The starting design is an 83-residue minibinder whose two helices lie against a largely helical surface of a mobilization protein from Bacteroidales, or possibly one domain of that protein.

Target sequence: MAKKKKIIKKTPTRVHSFRCTDKDWKELKKLAKECGISIGKYLVETGLKHHPRQRLTPEESKALNSLTEARTDLIKVRSKLHDASPEEKQKMFRSATFMKWWIEAVERLIKHWYSIEDNLTSPVLTKVQEDE

Starting binder sequence: NLFDEMEDDFDEVIDLLGFIANKLRRIFRRRRRRDDSDSSDEEEEEIKEVKEARKKIIEAILKIILKMAIIKLKSLIKILIEN

This is the structural model for those sequences.
Amino acid sequence: MAKKKKIIKKTPTRVHSFRCTDKDWKELKKLAKECGISIGKYLVETGLKHHPRQRLTPEESKALNSLTEARTDLIKVRSKLHDASPEEKQKMFRSATFMKWWIEAVERLIKHWYSIEDNLTSPVLTKVQEDE
Amino acid sequence: NLFDEMEDDFDEVIDLLGFIANKLRRIFRRRRRRDDSDSSDEEEEEIKEVKEARKKIIEAILKIILKMAIIKLKSLIKILIEN
């Protein structure tokens, strides 16, 4: 009896193939065996239920982290303004220390704009460039 | 008043930065997944949204800077008048 004919499901199946290293194949065999299912079933079930997490480049990560840090700094400034009395607000804005801190926060934000613009609009970094 | 207006301007910048960070993360991760699908049209729209949000942030930052300068100038004028 051909085992390939035992599929009683309503949808026909076909053989599909792909390339992988021997090391990866051995690990997939192990994982499927631990689940008590065929490698083919293992791959279909896991691939349909799980989307691989994509890694950001170091440059992309740095830009996002720097943007988040700038946002955190602004939240701290906003919190100080919210908690301050009108007299304290006047004192804060007359303070050279506060003005310096604000200017530095804005400068960091402007640097993020240049980095973001380079990552966003550079033709070299888009996936479309591999197709051309 | 100027301080309340500045708090609103700060809130706008903070919210838009969060919006931009989320959009950029999606764009960058989509670029790493695999080539092409209909995602190129979606990415173009998301880039446009990021650029519009950036423009709004710049406008809000300029409003904050202007309001801070007005507060500082008023303080300096008061000192000069009293002396």

The binder's first helix runs along the target with F3 against F93, F10 among L74, V77, L81 and W102, and F28 beside L56 and L64. Its second helix brings M68 to the target's F93, M99 and W102, and I57 to W113. Binder residues E7, D11, R32 and R54 form salt bridges with the target's K89, R78, E60 and E117, respectively. All structures and binding outcomes here are computed, not measured.

The first mutant combines M to E at position 6 with E to Y at position 7, and predicted binding goes down. In the first helix, E6 still meets the target's F93, but puts a charge against the ring. Y7 stays against H82 while losing the glutamate's backbone hydrogen bond there, its contact with L81 and its salt bridge to K89. Either substitution could be responsible, and neither is kept.

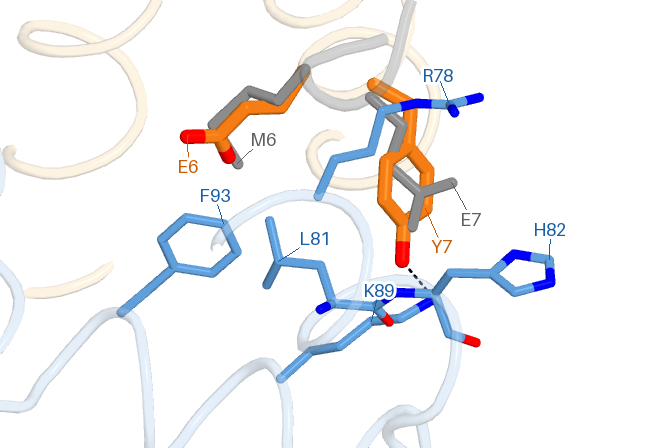
E to Y at position 7 and M to E at position 6 near target R78, L81, H82, K89 and F93, with old side chains gray, new ones orange and target residues blue. In every panel, a dashed line is a polar contact in that particular model; a bond that most other predictions lack is treated as absent in the text.

Changing I to V at position 27 gives a binder predicted to be about as good as the parent sequence. This first-helix isoleucine has no steady target contact, and valine only grazes L120, so little seems to depend on the lost carbon. The parent sequence stands.

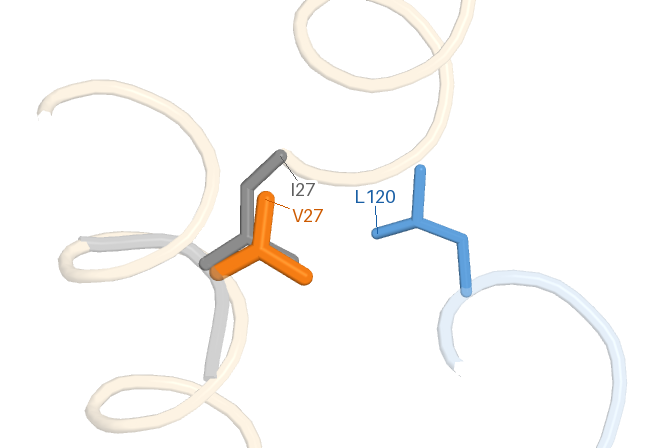
I to V at position 27, beside target L120.

R to M at position 33, in the binder's loop, is predicted to preserve affinity. Arginine lies against the target's H51 and hydrogen-bonds to it, whereas methionine finds no lasting partner. That bond appears dispensable, but the substitution offers no gain and is dropped.

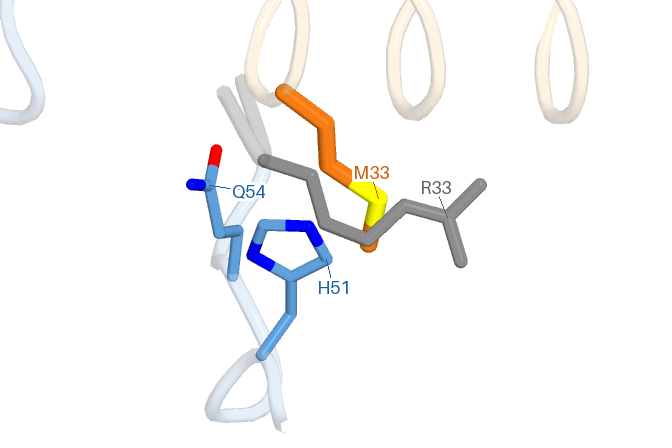
R to M at position 33, with target H51 and Q54.

The next mutant carries L to F at position 17 and I to T at position 27. Modelled binding is diminished. In the first helix, F17 keeps the leucine's contacts with target L67, R71 and L109 and also reaches L74, which the binder's V13 no longer touches. T27 just brushes L120. The ring may crowd its neighbor, although threonine could also contribute, and both substitutions are discarded.

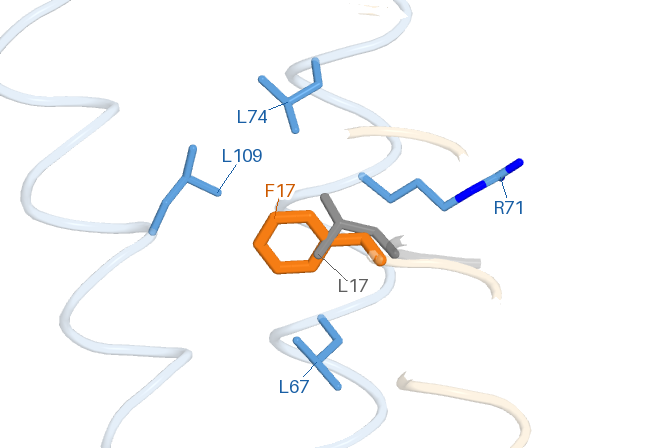
L to F at position 17, among target L67, R71, L74 and L109.

With I to V at position 14 and K to A at position 72, predicted binding goes up. V14, in the first helix, retains the backbone hydrogen bond to target R71 and contacts with R71, L74 and I75, but withdraws from R78. The binder's E7 now forms a salt bridge with that arginine. In the second helix, A72 settles against the target's F93 and R94, which lysine scarcely reached. Removing a long, positive side chain beside R94 plausibly allows a closer fit, though the two effects cannot be separated. This mutant becomes the parent sequence.

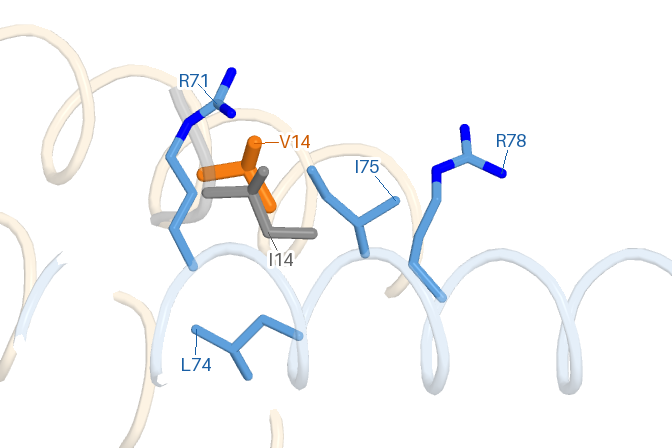
I to V at position 14, with target R71, L74, I75 and R78.

Pairing I to L at position 57 with I to M at position 71 makes for a much worse predicted binder. Both sit in the second helix. L57 still meets the target's W113, while M71 keeps F93 but loses Q90. Elsewhere, the salt bridge from E7 to target R78 disappears. The branched isoleucines may hold a fit that the replacements cannot, and both are retained.

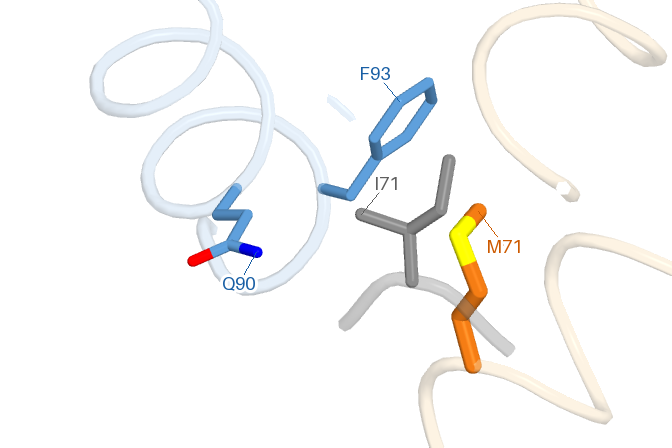
I to M at position 71, beside target Q90 and F93.

E to D at position 43 is expected to preserve the affinity of the parent sequence. This second-helix glutamate makes only glancing contact with the target's L120, and the shorter aspartate makes no steady contact at all. The position appears peripheral, and E43 stays.

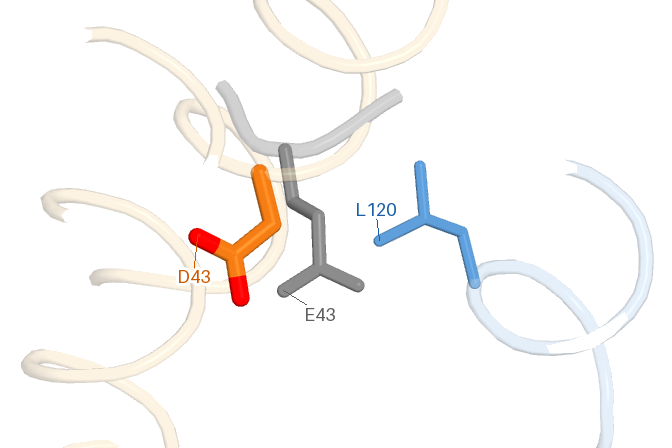
E to D at position 43, near target L120.

Here A to G at position 21 is examined, and computed binding is essentially unaffected. Alanine in the first helix skims the target's L64, and glycine skims L64 and L67. The methyl group seems to add little to the interface, and the substitution is not carried forward.

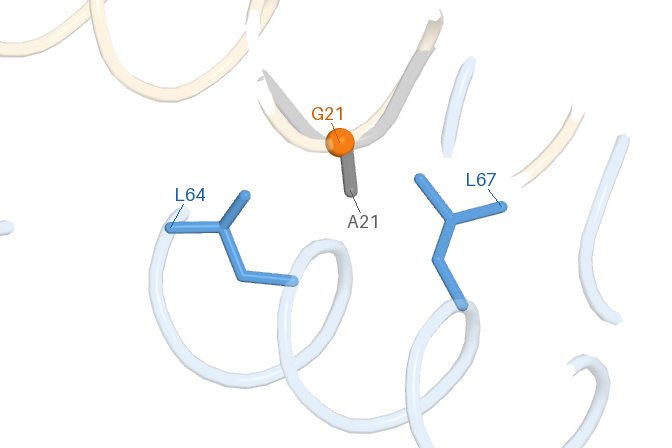
A to G at position 21, facing target L64 and L67.

For D to E at position 11 together with F to Y at position 28, predicted binding falls sharply. In the first helix, E11 keeps the salt bridge to target R78 but no longer nestles against it, and the binder's E7 loses R78 altogether. Y28 keeps L56, E60 and L64 and adds N119. The longer acid may disturb the arrangement around R78, or the hydroxyl may suit a partly nonpolar site poorly. The parent sequence is unchanged.

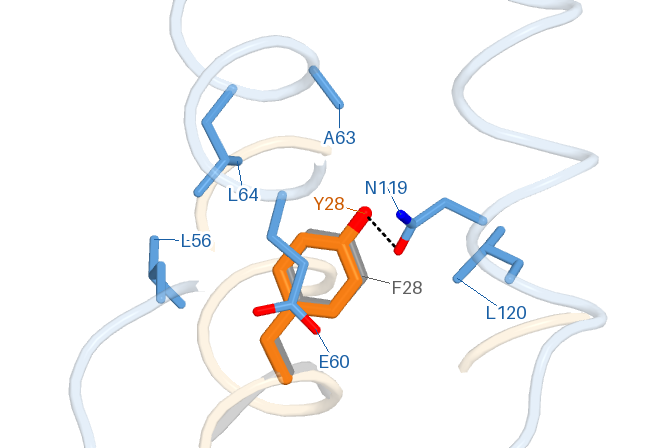
F to Y at position 28, with target L56, E60, A63, L64, N119 and L120.

The mutant with F to W at position 3 and I to L at position 65 is predicted to be a far weaker binder. Near the start of the first helix, phenylalanine rests against the target's P86 and K89, whereas tryptophan trades P86 for F93. In the second helix, L65 largely pulls away from the target's W102, which isoleucine contacted. Either change in shape could spoil the fit, and the pair is set aside.

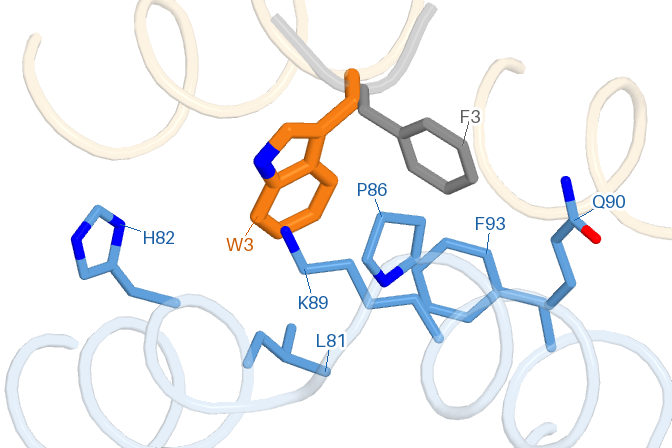
F to W at position 3, with target L81, H82, P86, K89, Q90 and F93.

R to G at position 33 with K to E at position 51 is predicted to reduce affinity greatly. The loop arginine now only brushes the target's Q54, and glycine has no steady contact. In the second helix, K51 lies at the fringe of target E117 and T121, so E51 brings a negative charge close to E117. Repulsion is a likely cause, especially as methionine was tolerated at position 33, but glycine may also loosen the loop. Neither is kept.

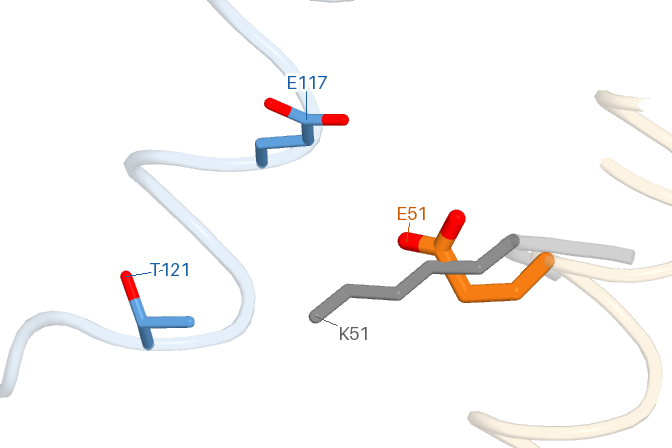
K to E at position 51, near target E117 and T121.

Next come V to M at position 13 and I to M at position 64. Modelled binding is greatly diminished. M13, in the first helix, keeps the target's L74 and extends to W102, the ring that position 64 contacts from the second helix both before and after substitution. The binder's I65 loses its hold on that ring. Two long, flexible side chains may crowd this site, and the parent sequence stands.

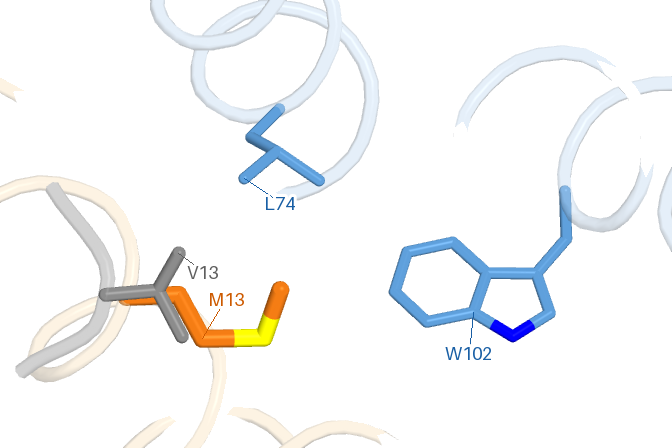
V to M at position 13, with target L74 and W102.

With E to L at position 7 alone, predicted binding goes down. Leucine still lies against the target's R78 and H82, but it cannot form the glutamate's salt bridge to the former or its hydrogen bond to the latter. Filling the space is apparently not enough, a reading that also fits the earlier tyrosine mutant. E7 is retained.

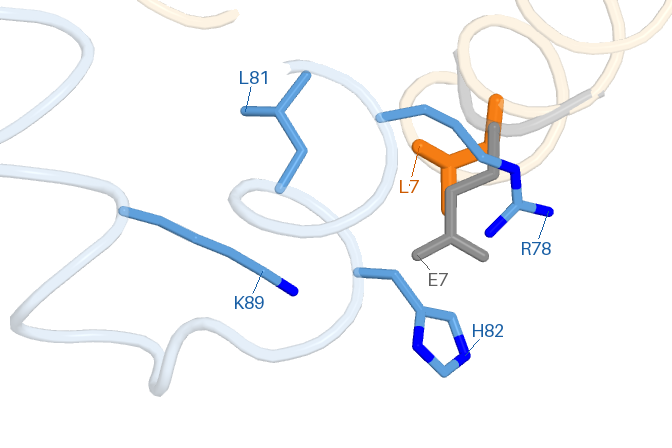
E to L at position 7, with target R78, L81, H82 and K89.

Combining R to I at position 54 with I to W at position 79 yields a much poorer predicted binder. In the second helix, I54 remains against the target's W113 but lacks the arginine's salt bridge to E117. Further along, W79 has no stable target contact, whereas isoleucine rested on R94. This mutant cannot show which loss matters more, and it is discarded.

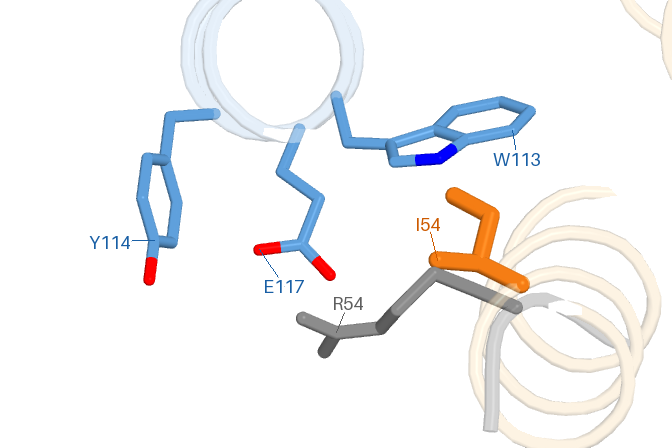
R to I at position 54, with target W113, Y114 and E117.

R to H at position 33 is predicted to leave affinity about where it is. Histidine gives up the arginine's faint contact with target Q54 and finds no replacement. As with methionine, this loop position seems to contribute little directly, and R33 stays.

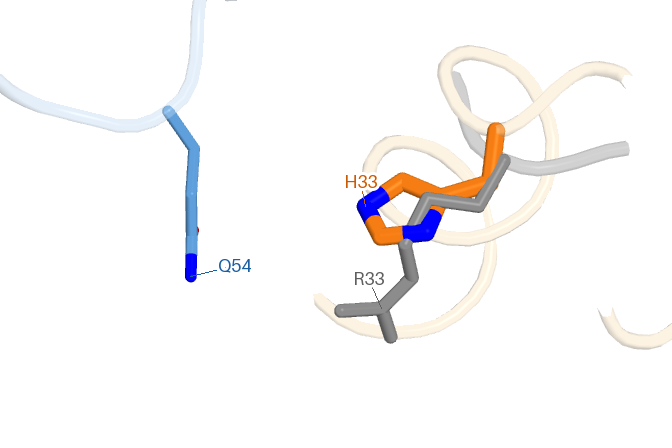
R to H at position 33, near target Q54.

Here F to W at position 3 is examined on its own, and computed binding is greatly diminished. Tryptophan keeps the target's K89 and reaches L81 and F93, but leaves P86. The binder's E7 also loses target R78, and I71 loses Q90. The larger ring probably unsettles this end of the interface, and it could account for the earlier double mutant without any help from L65. F3 is retained.

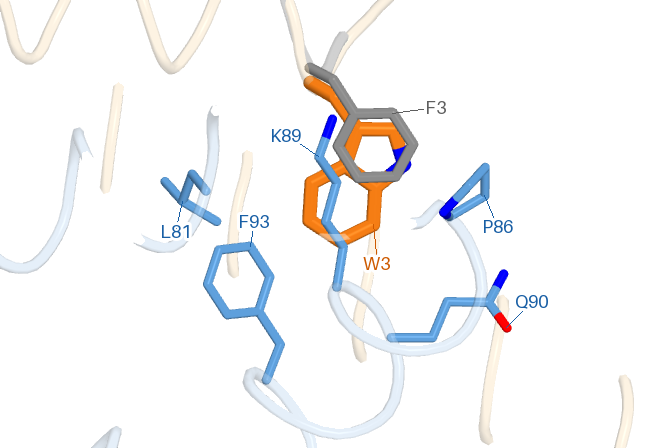
F to W at position 3, with target L81, P86, K89, Q90 and F93.

With I to T at position 65, predicted binding goes up. Isoleucine makes nonpolar contact with the target's W102, whereas threonine hydrogen-bonds to it, and the rest of the interface is essentially undisturbed. Threonine keeps a branched shape while adding a hydroxyl, which plausibly satisfies the NH group of the tryptophan ring. This mutant becomes the parent sequence.

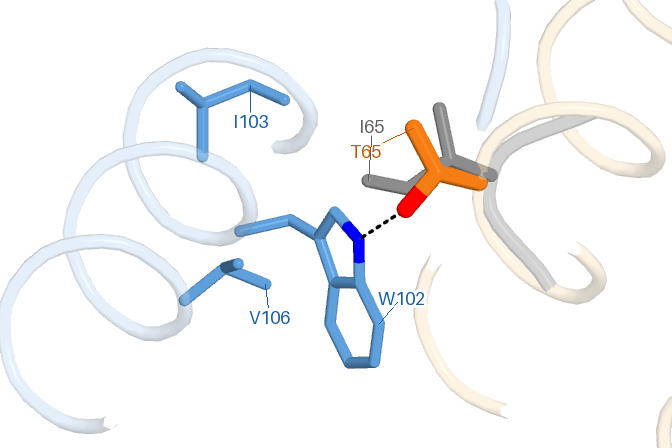
I to T at position 65, with target W102, I103 and V106.

Changing V to L at position 14 gives a binder predicted to match the new parent sequence. Leucine keeps the backbone hydrogen bond to target R71 and the contact with I75, but shifts its packing from R71 to L74. The binder's F10 and V13 both lose L74, so contacts seem to be redistributed without net benefit. V14 stays.

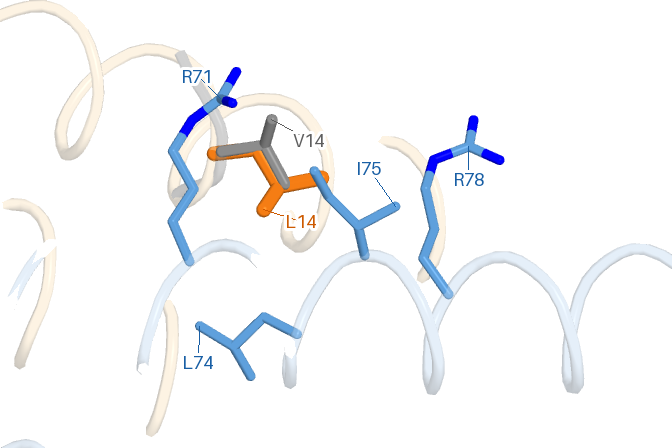
V to L at position 14, with target R71, L74, I75 and R78.

R to H at position 54 is expected to preserve affinity. Histidine stays against the target's W113 without a salt bridge to E117. The bridge therefore appears dispensable, and its loss alone is unlikely to explain the mutant with I54 and W79. The substitution is not adopted.

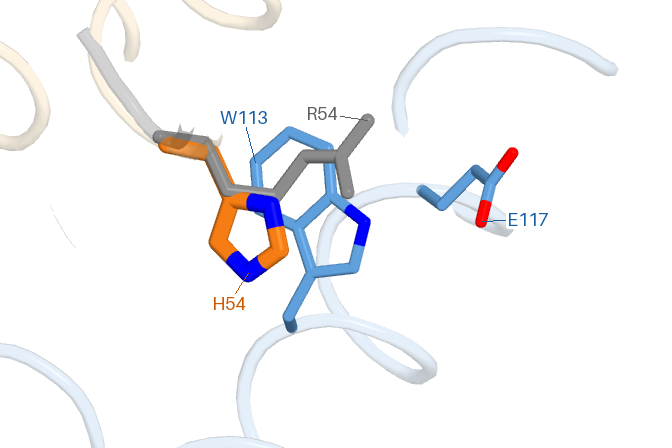
R to H at position 54, with target W113 and E117.

The best design overall carries I to V at position 14, I to T at position 65 and K to A at position 72. It is predicted to bind far better than the starting design, and its interface is modelled with confidence.

Final binder sequence: NLFDEMEDDFDEVVDLLGFIANKLRRIFRRRRRRDDSDSSDEEEEEIKEVKEARKKIIEAILKITLKMAIIALKSLIKILIEN

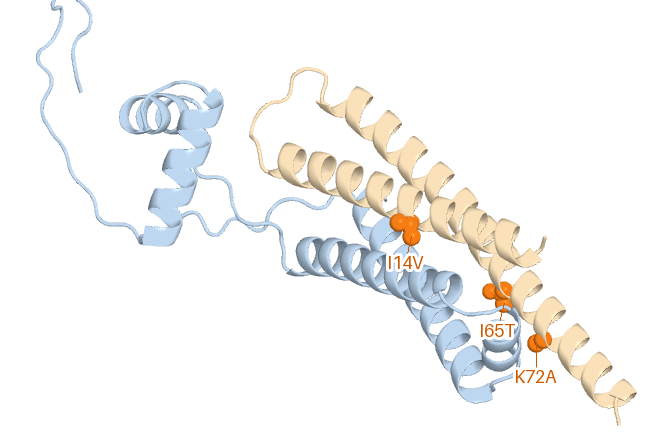
The whole final complex, with the target pale blue, the binder pale orange and the side chains that differ from the start as orange spheres.

Against this target, the predictions favor a closely fitted nonpolar surface with a few well-placed polar groups. Binder F10, I64 and M68 surround the target's W102, I20 and I57 meet W113, and L24 and F28 cover L64, although none of these was tested alone. The clearest preferences are phenylalanine over tryptophan at position 3, glutamate at position 7 beside target R78 and H82, and threonine at position 65 to hydrogen-bond with W102. Alanine at position 72, against target F93 and R94, is favored in combination with valine at position 14, where leucine serves about as well. Binder positions 21, 27, 33, 43 and 54 each tolerate at least one substitution.

The predictions argue against extra bulk at position 3 and against a nonpolar side chain at position 7. With less certainty, since the evidence comes from double mutants, they also disfavor a negative charge near target E117, larger side chains at binder positions 13, 17 and 79, and methionine in place of the isoleucines at positions 64 and 71.